Engineer: The target is UPF0148 protein PYRAB12700 from Pyrococcus abyssi: MITDEEIRKVIAPLLLSGAKMLDKHCPKCGSPLFEKDGRVFCPVCEYREKKKREEMKGVEEVLMEKFKDLAFSLPKDVNELMQHLDAMEKLLTIIERYRKLEGRG

The starting nanobody, numbered sequentially along its chain, is: QWQLVESGGGLVQAGGSLRLSCTASGFTISNNNNGWYRQTAGNEREWVAFIFYNGYTLYADSVKGRFTISRDNAKNTVYLQMNSLKPEDTAVYYCATLHVDYPSYTSWGQGTPVTVSS

A model of the two together, with the target as the first chain:
């Protein structure tokens, strides 16, 4: 279902920019389809994909900051050091997986 | 099962007014996105006005300030109040519902003709 935010921020400005609202709608989200410069598209689906990519990028930044914190605070004690290195390896794996999801896009 | 029935069209002189009605059966107007389109002979249907489930309204530039879309949820009806009518507004007017729960499906009425004489 398209949201109030999507109607006001995505659909309404598109009409002001000269895009043509069609008499067909997106089977995925229900938004009216639009045509501009010969291209037919669903503006709501495009907006949702952009928003998802930006949200995932924010999560990656948080994970990377934690990785850096561990890297700059490595302890001298061997047991604590091994725990830090293990956590850093796990974080790197998670970050790599997140980057792959963001790139699917 | 799902039906839209338009009414209120007719012949009117330039500068006059008409109110079109579109009554739904089998589904609830306020839960869906509803619009008015119009078509002249030999041309594609063009969008005129739209009211979304949340009450937000949009209008084509050619009708802004003259037409008002509204709904009465108790009567399950969408209206198009057309004021200051021009000969260019002559068309068959269609009511449409873009179903929120069934995104691949649009319901259309049969159309109500409007003729604006000069």
């Amino acid at each position: 279902m398209i949201t109030d935010e999507e109607i006001r921020k995505v659909i309404a400005p598109l009409l002001l920019s000269g895009a043509k609202m069609l008499d067909k709608h997106c089977p995925k989200c229900g938004s009216p389809l639009f045509e501009k410069d010969g291209r037919v598209f669903c503006p709501v689906c495009e907006y949702r994909e952009k928003k998802k990519r930006e949200e995932m990028k924010g999560v990656e930044e948080v994970l990377m900051e934690k990785f850096k914190d561990l890297a700059f605070s490595l302890p001298k004690d061997v047991n604590e050091l091994m725990q830090h290195l293990d956590a850093m390896e796990k974080l790197l794996t998670i970050i790599e997986r997140y980057r792959k999801l963001e790139g699917r896009g | 099962q799902w039906q839209l029935v338009e009414s209120g069209g007719g012949l009117v002189q330039a500068g006059g007014s008409l109110r079109l009605s579109c009554t739904a059966s089998g589904f609830t107007i306020s839960n869906n996105n509803n619009g008015w389109y119009r078509q002249t002979a030999g041309n594609e249907r063009e969008w005129v006005a739209f009211i979304f489930y949340n009450g937000y309204t949009l209008y084509a530039d050619s009708v802004k300030g003259r037409f008002t879309i509204s709904r009465d949820n108790a009567k399950n009806t969408v209206y198009l109040q057309m004021n200051s009518l021009k000969p260019e507004d002559t068309a068959v007017y269609y009511c449409a519902t873009l179903h929120v729960d069934y995104p691949s499906y649009t319901s259309w009425g049969q159309g109500t003709p409007v003729t604006v004489s000069s």

Analyst: All structures here are computer models, and the binding effects are predicted from them rather than measured.

Engineer: What does V100Y in the binder's CDR3 do?

Analyst: It is predicted to be harmful. V100 rests against target M1, whereas the tyrosine design cannot be placed reliably on the target, so its contacts offer no explanation.

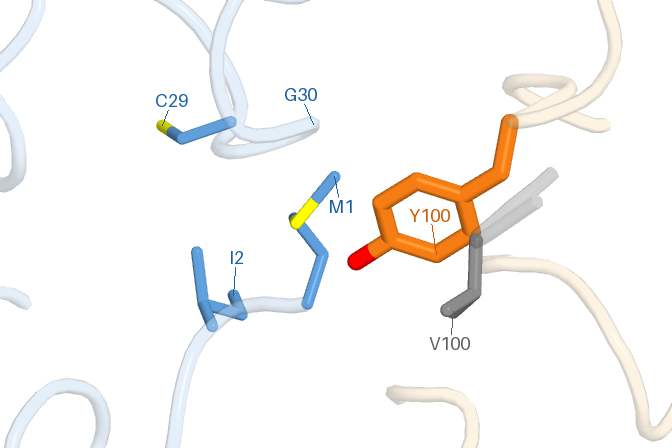
V100Y near target M1, I2, C29 and G30, with the old side chain gray, the new one orange and target residues blue. Only one of the repeated predictions is pictured each time, with dashes for its possible hydrogen bonds; the text follows the consensus of the predictions, so the two can differ.

Engineer: And N54Y, in CDR2?

Analyst: That design is predicted to bind worse. N54 hydrogen-bonds to target D4. A bulky ring may be a poor replacement for the small amide, but the new binding geometry is too uncertain to tell.

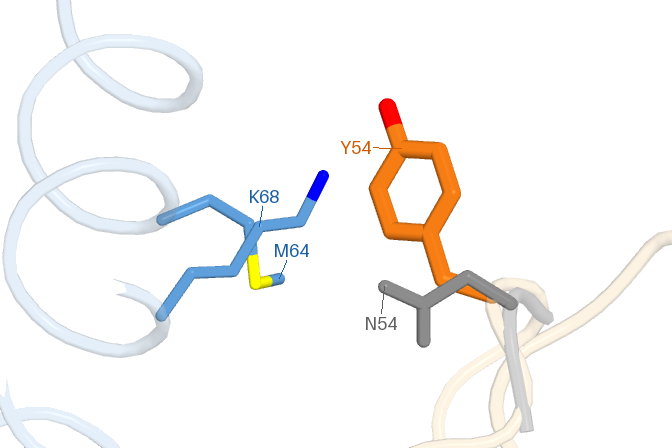
N54Y, with the old binder laid onto the new pose and target M64 and K68 drawn.

Engineer: How about S104G in CDR3?

Analyst: The modelled interaction gets stronger, and this becomes the parent sequence. Serine lies against target P27, while glycine makes a backbone-to-backbone hydrogen bond with target C26. Losing the side chain may let the two main chains approach more closely.

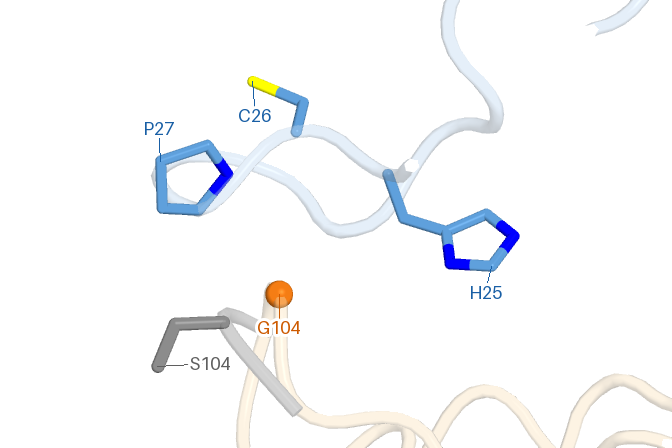
S104G beside target H25, C26 and P27.

Engineer: What does V100M do on that background?

Analyst: It is inferior by the score, so valine stays. Either side chain touches target M1, and binder P103 now reaches M1 too. These contacts don't account for the decline.

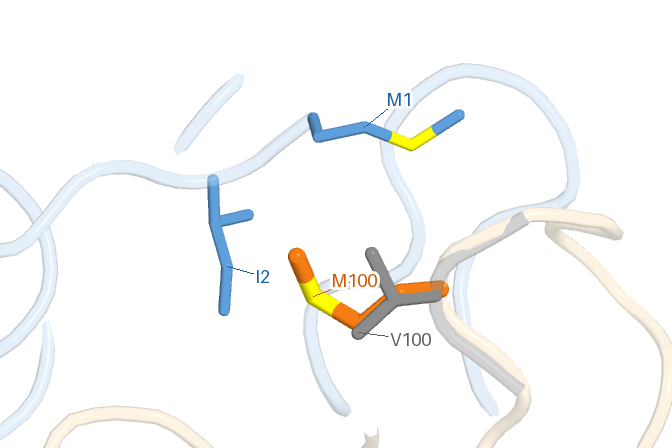
V100M with target M1 and I2.

Engineer: What happens with F52V in CDR2?

Analyst: It is predicted to destabilize the complex greatly. F52 sits against a hydrophobic cluster of target I2, I7 and I11. The valine design has no dependable docking geometry, but its shorter side chain plausibly fails to span that cluster.

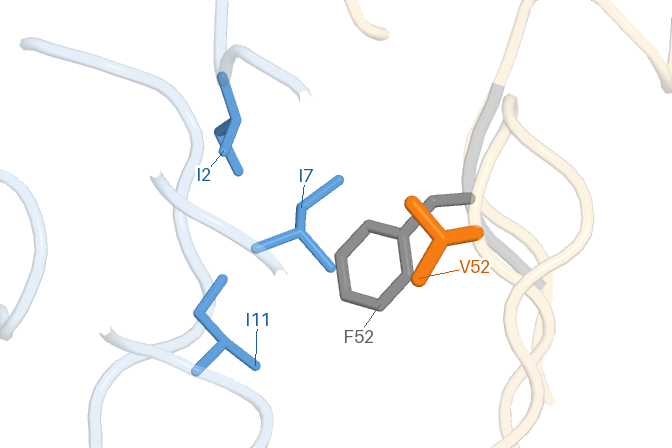
F52V with target I2, I7 and I11.

Engineer: And P103M in CDR3?

Analyst: Predicted binding is far worse. Proline contacts target P27 and C29 in this parent sequence. With methionine the binder's placement is uncertain, leaving the cause open.

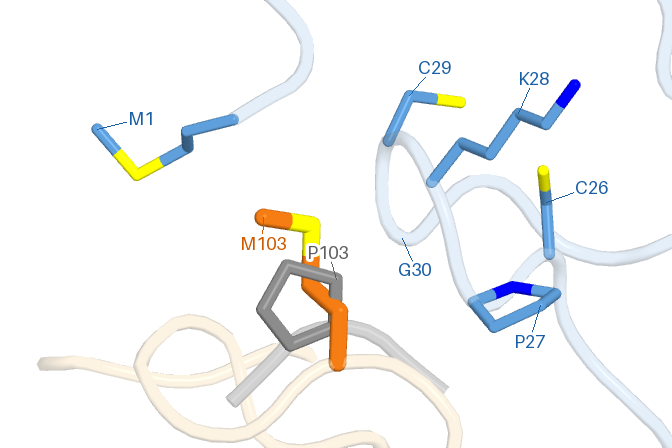
P103M near target M1 and the stretch from C26 to G30.

Engineer: What about F52Y?

Analyst: It is predicted to be very harmful, and no trustworthy arrangement emerges. Tyrosine adds only a hydroxyl to the ring that meets target I2, I7 and I11. Taken with F52V, this suggests the patch needs a side chain that is both large and nonpolar.

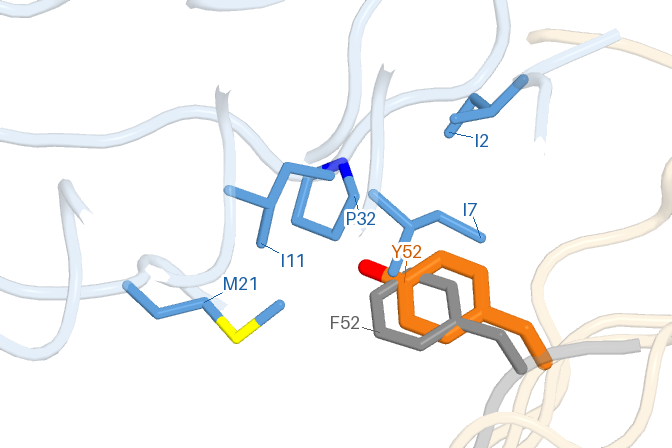
F52Y among target I2, I7, I11, M21 and P32.

Engineer: How does Y56F in CDR2 fare?

Analyst: The modelled interaction gets weaker. Tyrosine lies along I7, R8 and A12 of the target helix, and phenylalanine keeps I7 and R8 but loses A12. The hydroxyl seems to supply useful reach here.

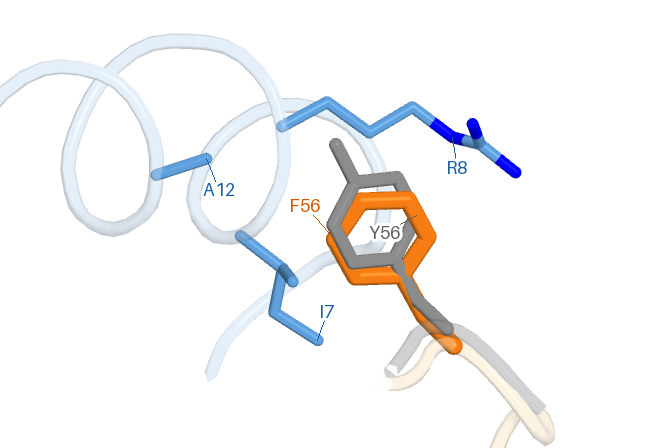
Y56F alongside target I7, R8 and A12.

Engineer: What does L98M in CDR3 do?

Analyst: It is predicted to be helpful and joins S104G in the parent sequence. Methionine keeps leucine's contacts with target H25 and P32 and adds K24. Elsewhere, binder Y37 gains contact with target L22, and binder F50 with target M21. The flexible, unbranched side chain may let this whole face settle against the target loop.

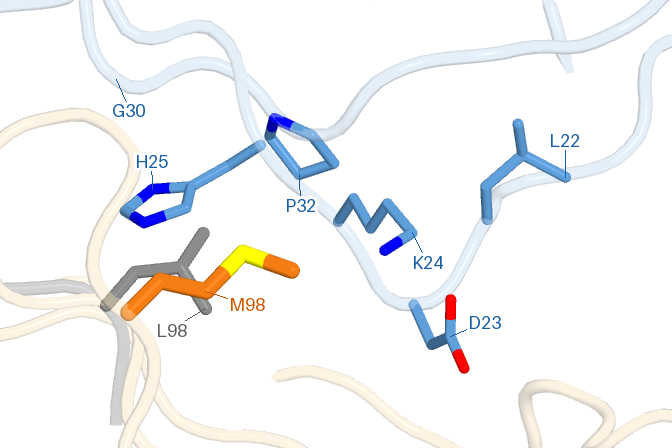
L98M with target L22 through H25, G30 and P32.

Engineer: And P103L?

Analyst: This design is predicted to bind better, so the substitution is carried forward. Proline touches only target P27 in the current parent sequence, while leucine covers P27, K28 and C29. Hydrophobicity alone is an unlikely explanation, given the methionine result. Leucine's branched shape may matter, although P103M is assessed without L98M, so the backgrounds differ.

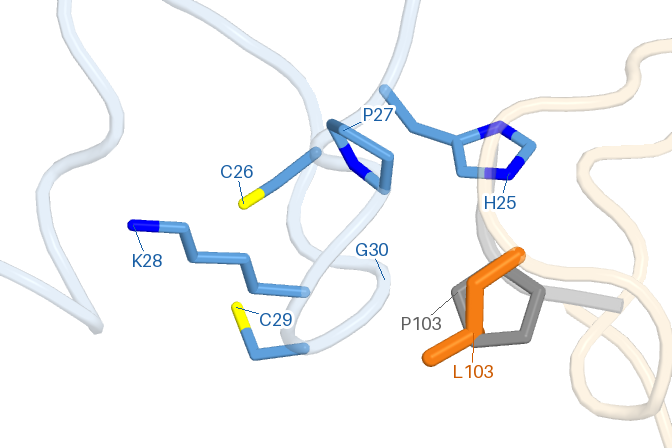
P103L beside the target loop from H25 to G30.

Engineer: What is the effect of V100W?

Analyst: It is predicted to be harmless but brings no gain, and the parent sequence keeps valine. Tryptophan meets target M1 just as valine does. Since this large ring is tolerated, bulk alone cannot explain the tyrosine and methionine results.

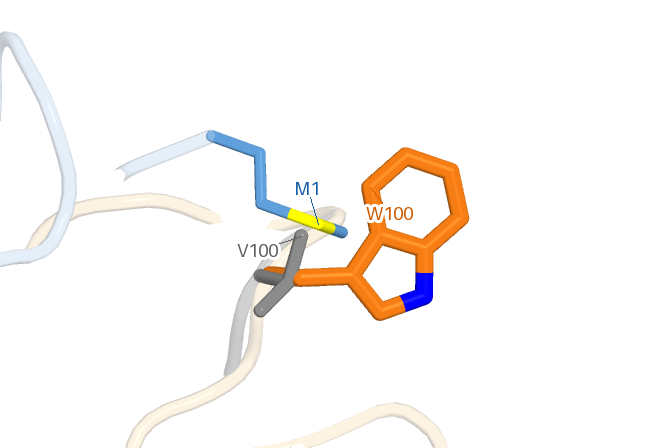
V100W next to target M1.

Engineer: How about Y105K in CDR3?

Analyst: It is probably inferior by the score, and is not kept. The hydrogen bond to target H25 survives, as it comes from the binder's backbone. Binder Y53 gains a hydrogen bond to the backbone of target D4 but loses contact with target M1. That trade gives no clear cause.

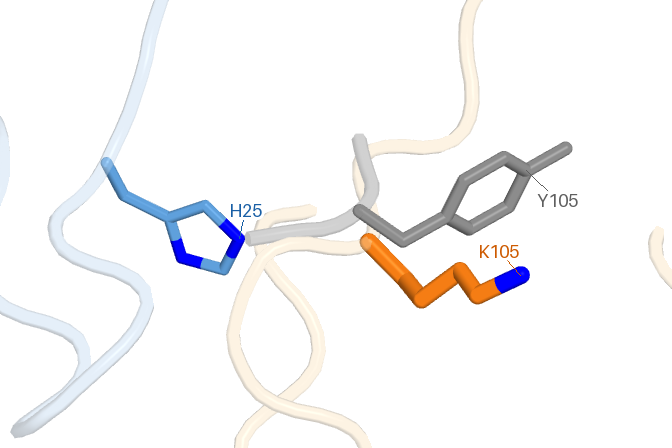
Y105K with target H25.

Engineer: What does N54I do?

Analyst: The modelled interaction gets slightly weaker. Isoleucine touches target D4 and I7, but its side chain cannot form asparagine's hydrogen bond to D4. The new packing may repay part of that loss.

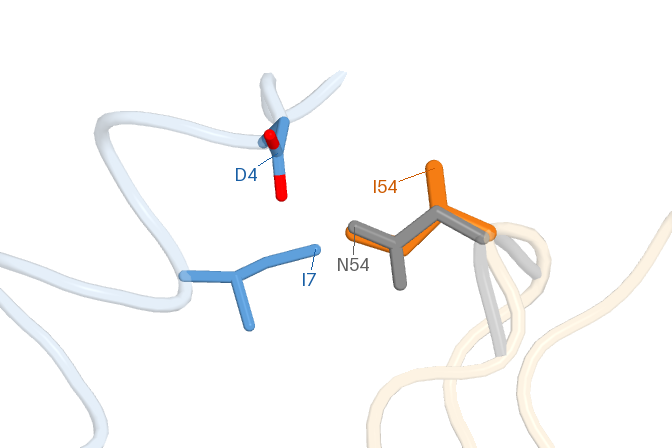
N54I near target D4 and I7.

Engineer: And N54H at the same position?

Analyst: It is predicted to bind far worse. Histidine replaces the original D4 hydrogen bond with bonds to the backbone of target I2 and D4, and presses against T3, D4 and I7. Binder L103 also gains target M1. However, binder Y53 loses its packing against target M1 and I2, and binder Y56 loses target A12. The new contacts appear to come at the neighbours' expense.

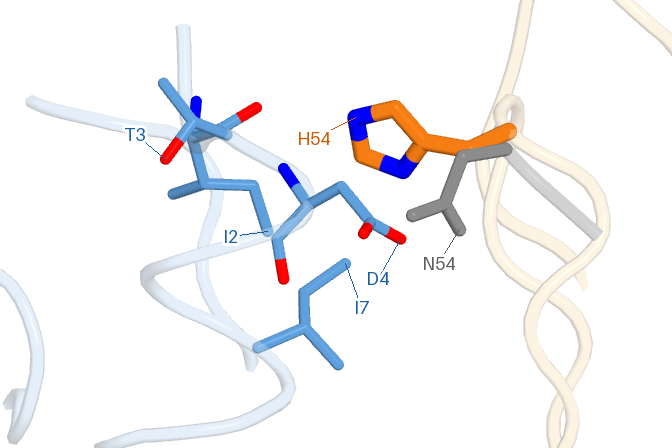
N54H with target I2, T3, D4 and I7.

Engineer: What about Y53H in CDR2?

Analyst: It is predicted to destabilize the complex. Both residues contact target M1 and I2 and hydrogen-bond to the I2 backbone, so the contacts don't explain the difference. The smaller, more polar ring may cover those hydrophobic residues less well.

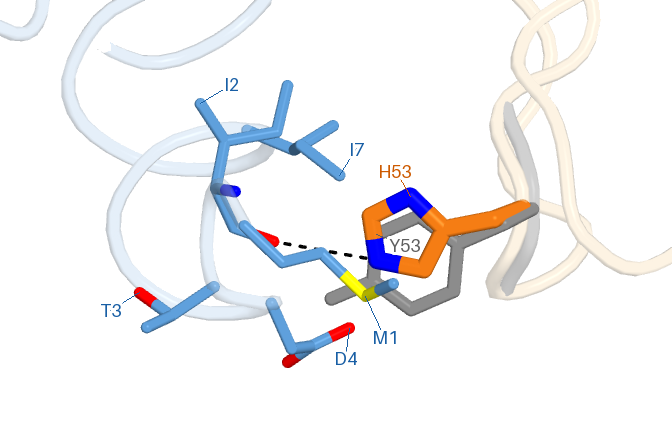
Y53H near target M1 through D4, and I7.

Engineer: How does L103Y compare?

Analyst: It is inferior by the score, so leucine stays. Tyrosine keeps target P27, K28 and C29, adds M1 and G30, and hydrogen-bonds to the M1 backbone. Accommodating the ring may carry a cost that these contacts don't reveal.

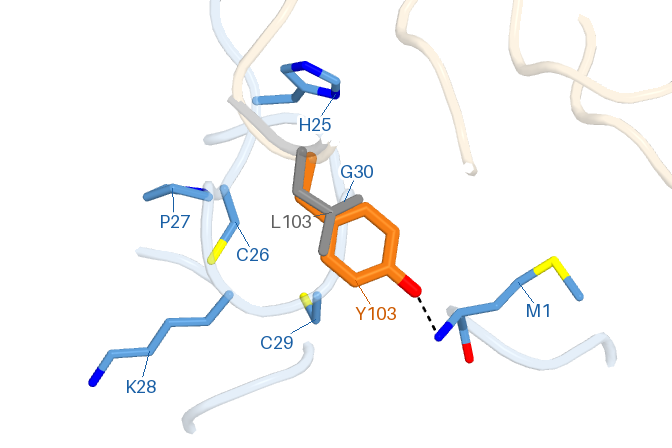
L103Y with target M1 and H25 through G30.

Engineer: Which design is best overall?

Analyst: S104G/L98M/P103L, which is predicted to bind far better than the start, with moderate confidence in its modelled interface. Its sequence is: QWQLVESGGGLVQAGGSLRLSCTASGFTISNNNNGWYRQTAGNEREWVAFIFYNGYTLYADSVKGRFTISRDNAKNTVYLQMNSLKPEDTAVYYCATMHVDYLGYTSWGQGTPVTVSS

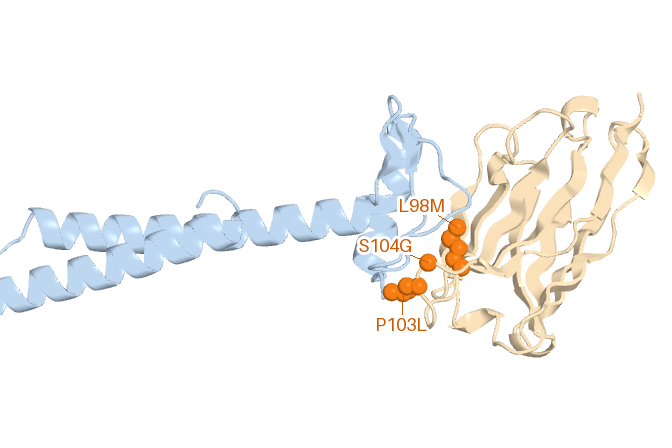
The whole final complex, with the target pale blue, the binder pale orange and the side chains that differ from the start as orange spheres.

Engineer: What does this target want from a binder?

Analyst: At the target's N-terminus and adjoining helix, the predictions favor keeping CDR2 as it starts. That means a large nonpolar ring at binder 52 for target I2, I7 and I11, tyrosines at 53 and 56, and a small hydrogen-bonding amide at 54 for target D4.

Along the target loop from D23 to P32, they favor a flexible methionine at binder 98, a branched leucine at 103 and glycine at 104. In the final model, the backbones of binder G104 and Y105 both hydrogen-bond to target H25. The framework contributes too, though no substitution tests it: binder E44 and R45 form salt bridges with target K20 and D23, respectively, and binder Y37, W47 and W108 add aromatic packing.

The predictions argue most strongly against valine or tyrosine at binder 52, histidine at 54 and methionine at 103, and show no benefit from enlarging V100. They also caution against chasing extra contacts, especially where neighbouring residues lose theirs.